# Tuning a minibinder against Defective in cullin neddylation protein

The target is Defective in cullin neddylation protein, from Endopterygota.

Target sequence: MHTGPDGMEKFCDDIGVEPENVVMLVLAYKMGATQMGFFSRCEWLKGLTELECDSAAKMQSKLEYLKSILNDPNVFKSIYRYAYDFAKDSDQRSMDINTAKAMLQLLLGKHWPLYPHFAQFLDQSKYKVINKDQWCNILEFSRTINNELTNYDIDGAWPVMLDEFVEWLRLQRTCTSSTILS

Starting binder sequence: QSFMDRFLDMSGQEAFLAFLELAREIVDELFPGVSDDDRQDLVIIIVFYLIPRRQYLRRRRRRQ

Computed backbone of the complex, before any changes:
Amino acid sequence: MHTGPDGMEKFCDDIGVEPENVVMLVLAYKMGATQMGFFSRCEWLKGLTELECDSAAKMQSKLEYLKSILNDPNVFKSIYRYAYDFAKDSDQRSMDINTAKAMLQLLLGKHWPLYPHFAQFLDQSKYKVINKDQWCNILEFSRTINNELTNYDIDGAWPVMLDEFVEWLRLQRTCTSSTILS
Amino acid sequence: QSFMDRFLDMSGQEAFLAFLELAREIVDELFPGVSDDDRQDLVIIIVFYLIPRRQYLRRRRRRQ
């Protein structure tokens, strides 16, 4: 039922997105304005003819609805987890570190104040890939651990990568303070 | 041919990065006055529309 090629269509339905009505209008406009060869002229004319006169206002309304869906923490968690599965593709690789950083910047960058420090930690680390357990725990860390790290439990069930990040950040903060004073 | 054709031969990771750049360009062109939070949400929406469409088209092409 959900195991066949329709699993990705189910994902769009689950988040309440009707992207063909909105994203296709945006893509068709952009492609028509700058690069004439990507769609046939017939496909362009059919799409534009089927749109209403007030499509810009209708587009804004749909985008506000789609944005409100992203504010649901359960929907966002589903999108976040799906991003990892997509990045693995059919070849079943772990997500490489550069892709992971771009995805984390996109999904968490504005809502997680420690993201810039985490990106710097990854740059200095030996990690070349992110596995699924690490990926999922980064979201939980971003939601639950405060910026001062005062509620981080080293004896908890966090993956070693996050233990290392916390230790690295505490050292950064301590060393910076000591270096400046001496 | 189709707008999506150039993305079907990329790896999933390459396609994501390409979609990210494209989505940012689309949002900046069509919604230049939105807040930074709204801009990021719109980029997410566009990227996560394009991803399932690519996966569907790749499956169809393999069956041909």

All structures and binding outcomes here are model predictions, not measurements.

## The binder's first helix and the far end of its third

Round 1 makes two mutations in the starting binder, Phe3→Leu and Arg54→Phe, and the result is predicted to bind worse. Phe3, in the first helix, rests against the target's Met31, while Arg54, in the third, grazes the target's Phe86 and Asp89. Neither replacement finds a lasting contact, and the binder shifts. Either mutation could be responsible, and the starting design remains the current lead.

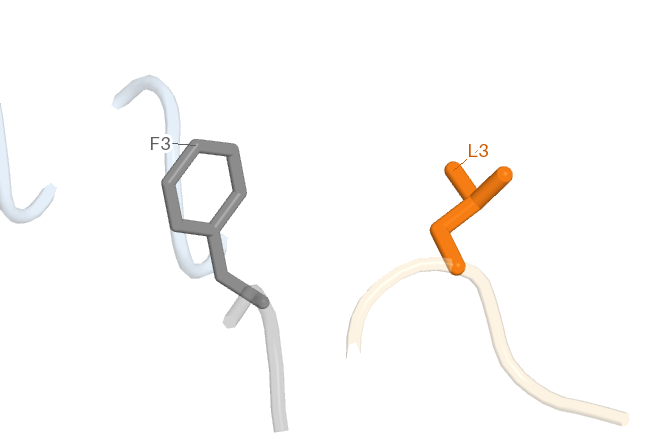
Phe3→Leu, with the old binder overlaid on the new pose, the old side chain gray and the new one orange; target residues, blue in close-ups, are too distant to appear here. Dashes in these pictures mark polar contacts in a single prediction; the discussion ignores those that don't recur across predictions.

Round 2 tries Tyr49→Lys, which is predicted to bind far worse. The tyrosine ring, on the third helix, lies against the target's Met24; with lysine, the binder can no longer be placed reliably. A charged group is probably costly against this nonpolar surface. Tyr49 stays.

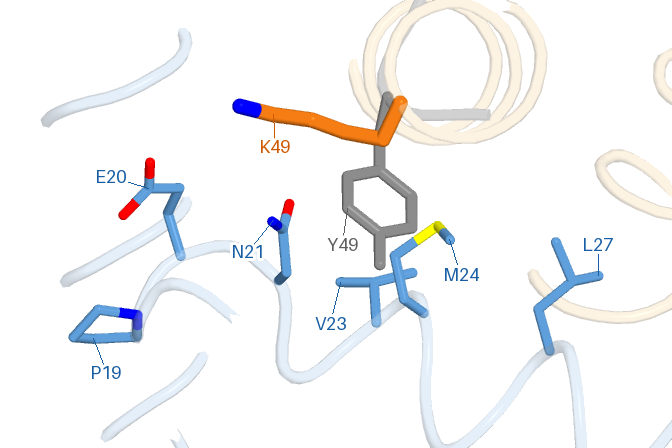
Tyr49→Lys near the target's Val23, Met24 and Leu27.

With Pro52→Met in round 3, the design is predicted to bind better. Proline only brushes the target's Tyr82, whereas methionine reaches the target's Met24 as the binder repositions. The longer nonpolar side chain may fill space more effectively, and it also restores the backbone NH that proline lacks, which could steady the third helix. This design becomes the current lead, and its altered pose gives several binder residues new neighbors.

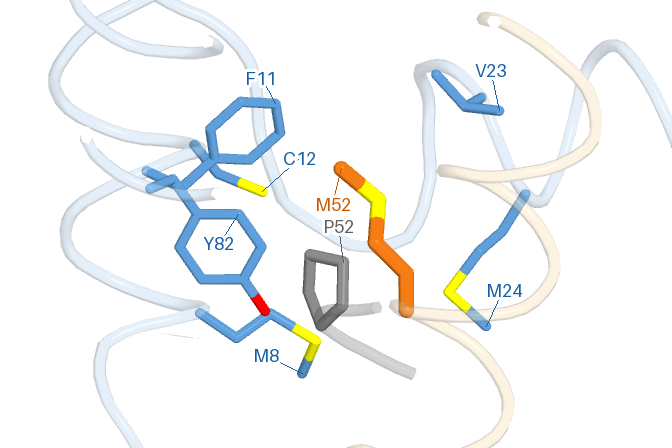
Pro52→Met among the target's Phe11, Met24 and Tyr82.

## Polar contacts, the aromatic patch and the binder's N-terminus

Round 4 introduces Asp41→Glu, and the design is predicted to bind worse. In the current lead, Asp41 on the third helix sits against the target's Lys67 and Leu70 and forms a salt bridge with its Lys110. Glutamate keeps only Lys67, and the binder's Asp37 loses a backbone hydrogen bond to Lys110. The charge is unchanged, so the extra methylene probably spoils the geometry. Aspartate is retained.

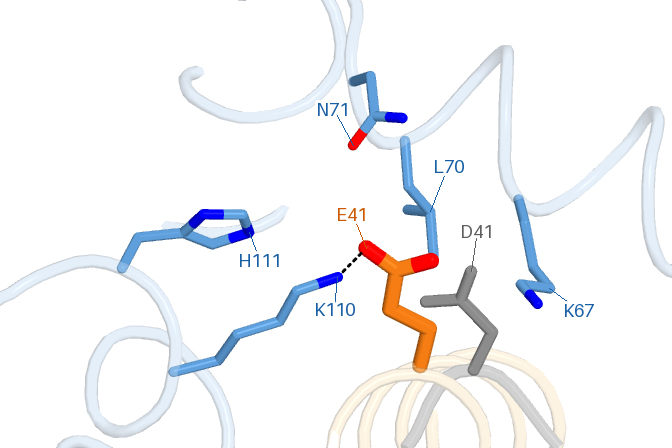
Asp41→Glu beside the target's Lys67, Leu70 and Lys110.

Ser2→Met and Gln13→Asn come together in round 5, giving a design predicted to bind worse. Gln13, on the second helix, nestles among the target's Ala87, Asp96 and Thr99. It hydrogen-bonds to Gln92, Thr99 and the Asp96 backbone, and pairs backbone to backbone with Ala87. Asparagine merely touches Thr99, suggesting that the shorter amide cannot span the site. However, Met2 also loses serine's contact with the target's Phe38, so the cause is not isolated. Both mutations are dropped.

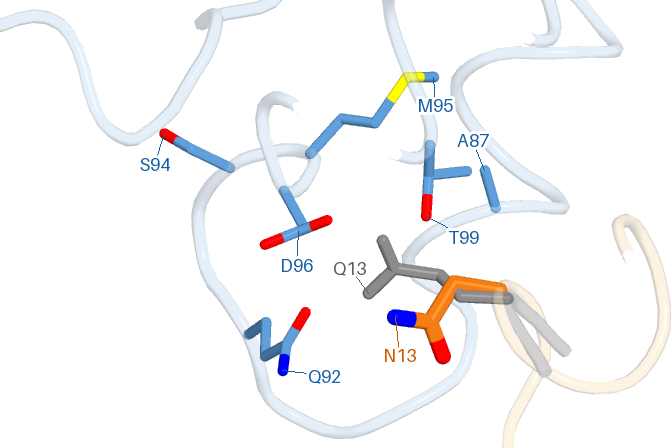
Gln13→Asn with the target's Ala87, Gln92, Asp96 and Thr99.

Round 6 combines Phe48→Leu with Arg59→Tyr and is predicted to bind about as well as the current lead. Phe48 fits among the target's Ile79, Tyr82, Ala83 and Leu107, while leucine keeps only Ile79. The binder's Phe16 meanwhile gains contact with the target's Phe86, which may compensate. Position 59 has no stable partner in either design. Neither mutation is kept.

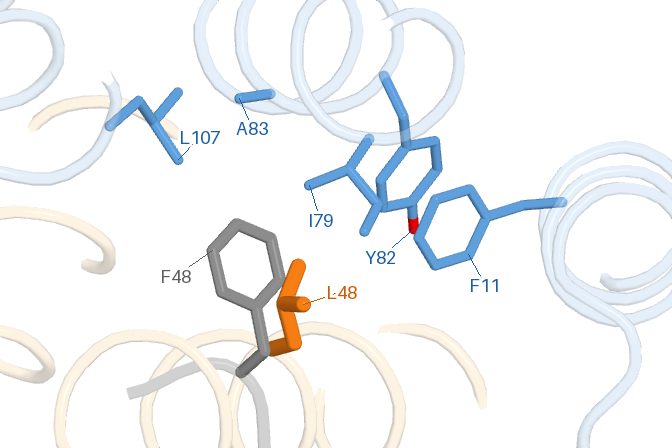
Phe48→Leu among the target's Ile79, Tyr82, Ala83 and Leu107.

In round 7, Phe3→Gln leaves predicted binding essentially unchanged. By now Phe3 only skims the target's Phe38, Phe39 and Ser40, and glutamine holds on to nothing. The binder moves, bringing its Tyr49 against the target's Met36. The ring at position 3 seems to contribute little to the current lead, which carries on unaltered.

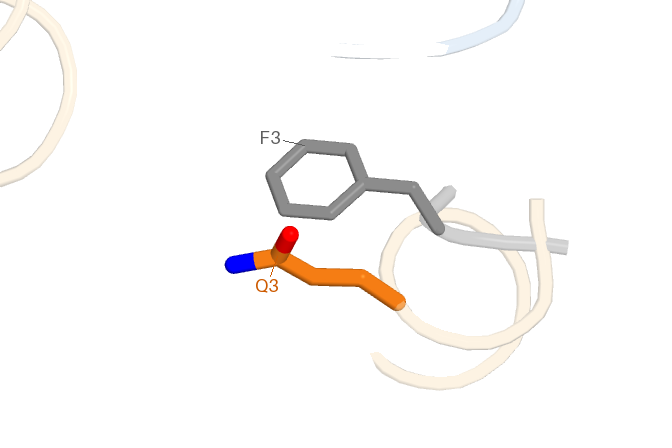
Phe3→Gln, with the old binder overlaid on the new pose and no target residue near enough to draw.

## The surface around the target's Met24, Tyr82 and Phe86

Round 8 pairs Leu22→Glu with Met52→Pro, and this design is predicted to bind far worse. In the current lead, Leu22 on the second helix leans on the target's Arg41, and Met52 on its Met24. Afterward, no dependable arrangement of the complex emerges. Restoring proline undoes the gain of round 3 and plausibly contributes, but the glutamate's share is unknown. Both are discarded.

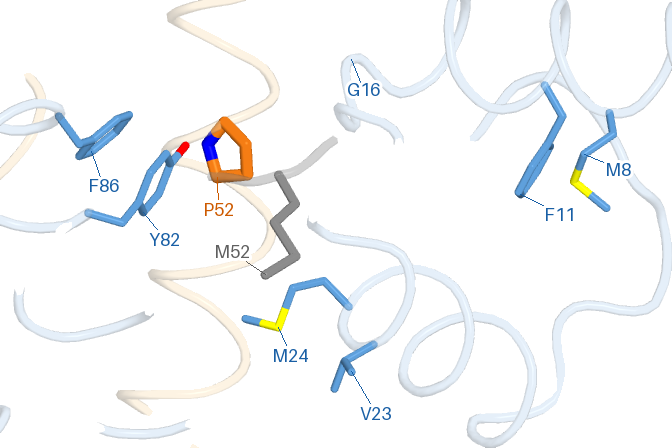
Met52→Pro near the target's Phe11, Met24 and Tyr82.

Met4→Phe and Ile51→Ser, in round 9, yield a binder predicted to bind worse. Ile51 lies across the target's Tyr82 and Phe86, while the small, polar serine retains only Phe86. Position 4 loses the target's Phe38. As the pose changes, the binder's Arg54 leaves Phe86, its Phe48 meets that ring, and its Gln40 settles against the target's Leu106. Poorer coverage of the aromatic rings is a reasonable explanation, though Phe4 may also matter. The current lead stands.

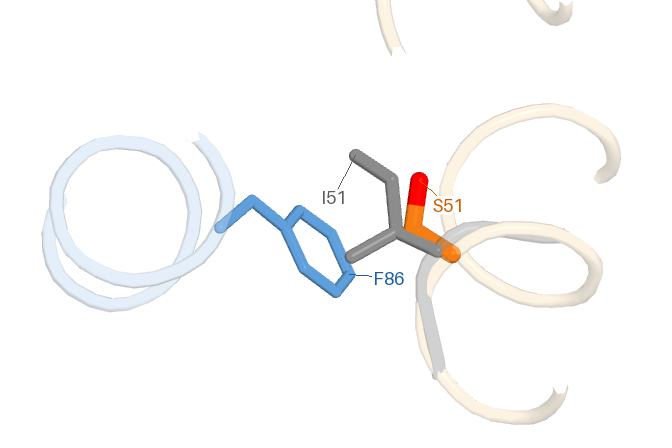
Ile51→Ser beside the target's Phe86, with the old binder overlaid on the new pose.

Round 10 brings Leu22→Ile and Tyr49→Phe, with no real change in predicted binding. Position 22 lets go of the target's Arg41. Tyr49, which in the current lead touches the target's Trp44, gives way to a ring that contacts its Val17, Val22 and Leu66. Read alongside round 2, this suggests that a largely nonpolar ring suits position 49 and that the hydroxyl is dispensable. Neither mutation is carried forward.

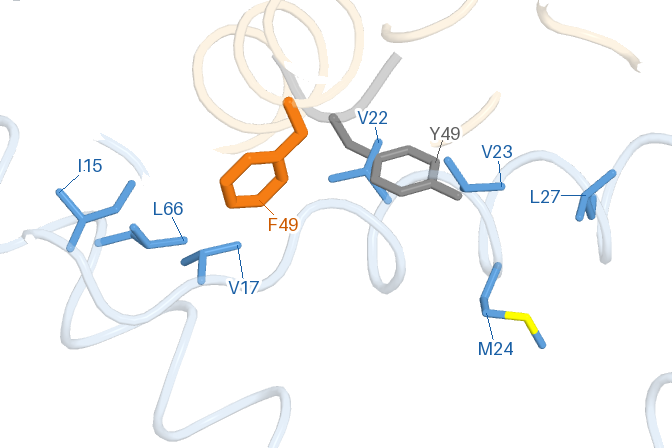
Tyr49→Phe among the target's Val17, Val22 and Leu66.

After Ile45→Tyr and Leu57→Ala in round 11, the design is predicted to bind much as before. Ile45 contacts the target's Leu66 and Leu70; tyrosine keeps Leu66 and trades Leu70 for Met24. The binder's Asp37 loses its backbone hydrogen bond to the target's Lys110, and position 57 has no lasting contact either way. One nonpolar contact may simply stand in for another. The current lead is unchanged.

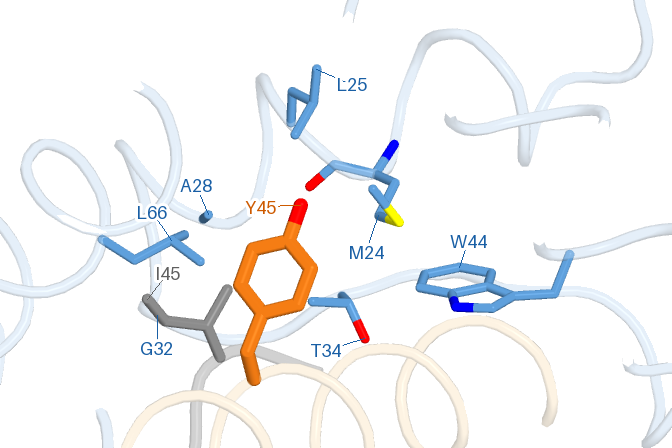
Ile45→Tyr near the target's Met24, Trp44 and Leu66.

Round 12 tests Ile51→Ala with Arg54→Glu, a combination predicted to bind far worse. Alanine still touches the target's Tyr82 and Phe86 and adds a backbone hydrogen bond to Tyr82. Glutamate hardly reaches Phe86, where arginine rests in the current lead. The binder's Phe16 and Phe19 even gain Phe86, and its Phe48 gains the target's Met103, so the contacts alone do not explain so large a drop. Lost bulk at 51, or negative charge near the target's Asp89, may be involved. Both mutations are rejected.

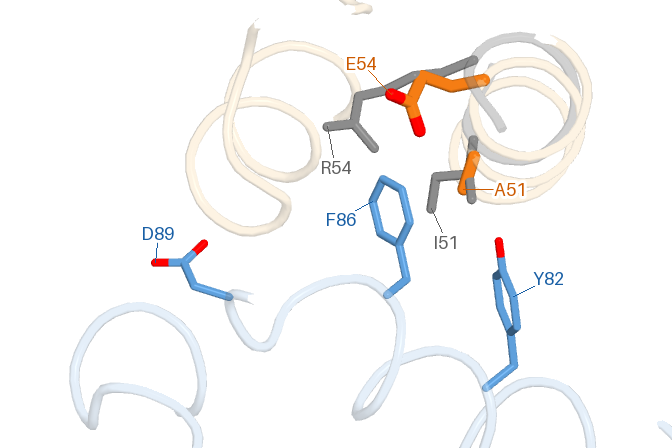
Ile51→Ala and Arg54→Glu with the target's Tyr82, Phe86 and Asp89.

## Where nonpolar patches meet polar neighbors

Leu20→Lys, the sole mutation in round 13, is predicted to bind worse. This second-helix leucine sits against the target's Leu106. Lysine instead hydrogen-bonds to the neighboring Gln105, and the binder's Asp37 loses its backbone bond to the target's Lys110. A new hydrogen bond must compete with water, and here it probably fails to repay the lost hydrophobic contact. Leu20 stays.

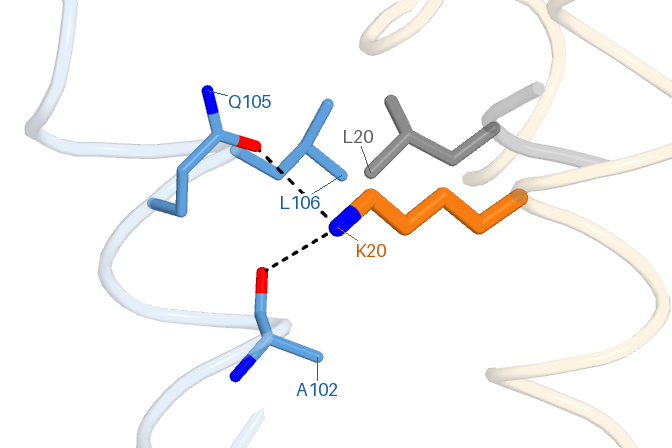
Leu20→Lys beside the target's Ala102, Gln105 and Leu106.

Round 14 applies Glu25→Asp and Leu42→Lys, and the result is predicted to bind worse. The shorter acid at 25 loses a salt bridge to the target's Arg41. Lys42 keeps leucine's contact with the target's Leu63 and adds a salt bridge to its Glu64. Elsewhere, the binder's Phe31 meets the target's Gln60, and the binder's Asp41 pairs with the target's Lys67 but leaves Leu70. The new charge pairs apparently do not offset the losses, though neither mutation can be singled out. Neither is adopted.

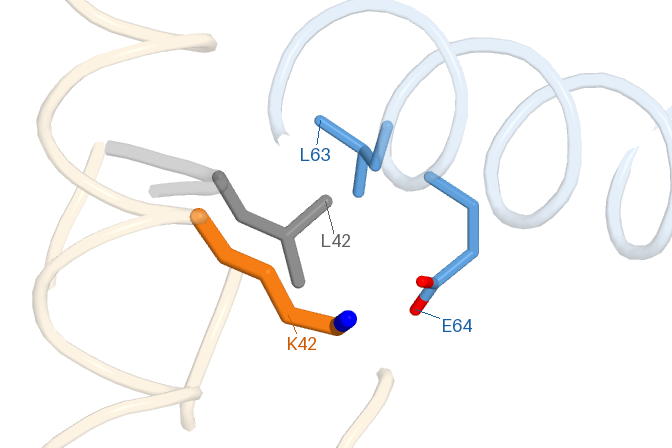
Leu42→Lys next to the target's Leu63 and Glu64.

With Gln1→Ser and Ile51→Met in round 15, the design is predicted to bind better. Position 1 has no stable target contact before or after. Met51 keeps the target's Tyr82 and Phe86 and also reaches its Ala83, while the binder's Ala15 and Phe16 close onto Phe86. A long, flexible, nonpolar side chain plausibly fits these rings better than branched isoleucine or the small residues tried earlier, although methionine is not tested alone. Both mutations enter the current lead.

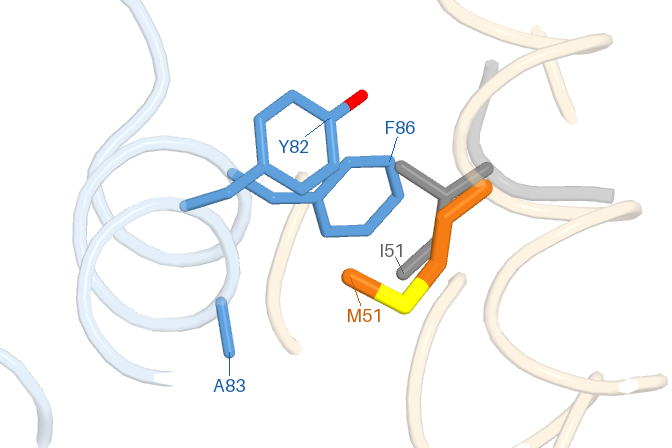
Ile51→Met with the target's Tyr82, Ala83 and Phe86.

Round 16 makes Asp37→Tyr, near the start of the third helix, and is predicted to bind worse. Tyrosine keeps aspartate's contact with the target's Lys110 and adds His111. But the binder shifts, and its Ala15, Asp41 and Met51 part from the target's Phe86, Lys67 and Ala83, respectively. The bulky ring may displace the binder, and removing an acid beside a lysine may also cost something. Asp37 remains.

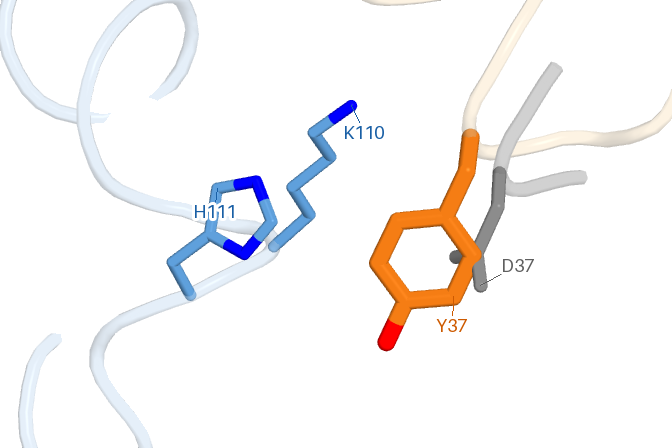
Asp37→Tyr beside the target's Lys110 and His111.

Val43→Leu and Arg54→Tyr, in round 17, give a design predicted to bind better. Leu43 touches the target's Leu106 more lightly than valine does. Tyr54 stays on the target's Phe86 but gives up arginine's salt bridge to Asp89. In the new pose, the binder's Gln55 rests on and hydrogen-bonds to the target's Tyr82, and the binder's Gln13 gains contact with the target's Asp96. These gains may outweigh the losses, which include binder Ala15 leaving Phe86 and binder Met51 leaving the target's Ala83. The credit belongs to the pair, and both are kept.

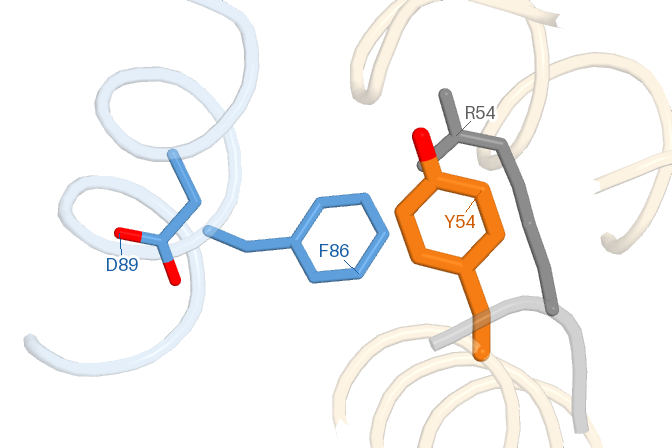
Arg54→Tyr with the target's Phe86 and Asp89.

## The interface as a whole

The design from round 17 is the best overall. It carries Gln1→Ser, Val43→Leu, Ile51→Met, Pro52→Met and Arg54→Tyr, and is predicted to bind far better than the start, with a confidently modelled interface.

Final binder sequence: SSFMDRFLDMSGQEAFLAFLELAREIVDELFPGVSDDDRQDLLIIIVFYLMMRYQYLRRRRRRQ

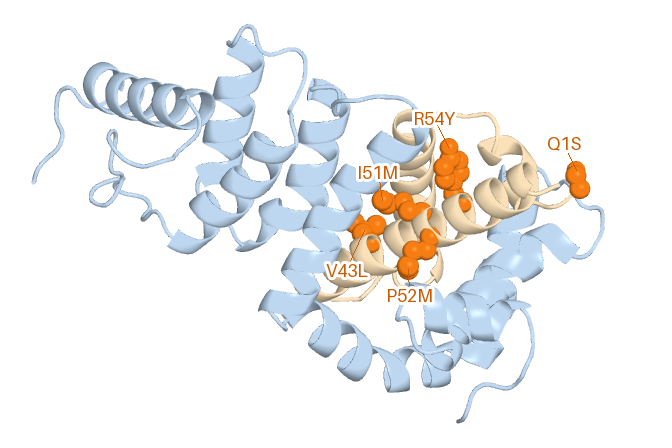
The final complex, with the target pale blue, the binder pale orange and side chains that differ from the start as orange spheres.

The predictions favor a helix that lays a long nonpolar stripe across this target. The binder's Leu42, Ile44, Ile45 and Val47 cover the target's Leu63, Leu66, Leu70, Leu106 and Leu107, while the binder's Phe48 sits by Ile79 and Tyr82. Methionine at binder position 52, finally against the target's Phe11, Ile15 and Tyr82, is the only gain traced to a single mutation. Met51 and Tyr54, each introduced with a partner, offer flexible bulk and an aromatic ring to the target's Phe86. From the second helix, Phe16 covers the target's Met103 and Leu106.

Around that stripe, the predictions favor polar side chains of the proper length: glutamine at 13 for the target's Gln92 to Thr99 stretch, aspartates at 37, 38 and 41 for its Lys67 and Lys110, and glutamine at 55 for its Tyr82 and Asp89.

They disfavor lysine at binder positions 20 and 49, proline at 52, glutamate at 41 and tyrosine at 37. Paired mutations also caution, less firmly, against shortening Gln13, shrinking position 51 or placing an acid at 54.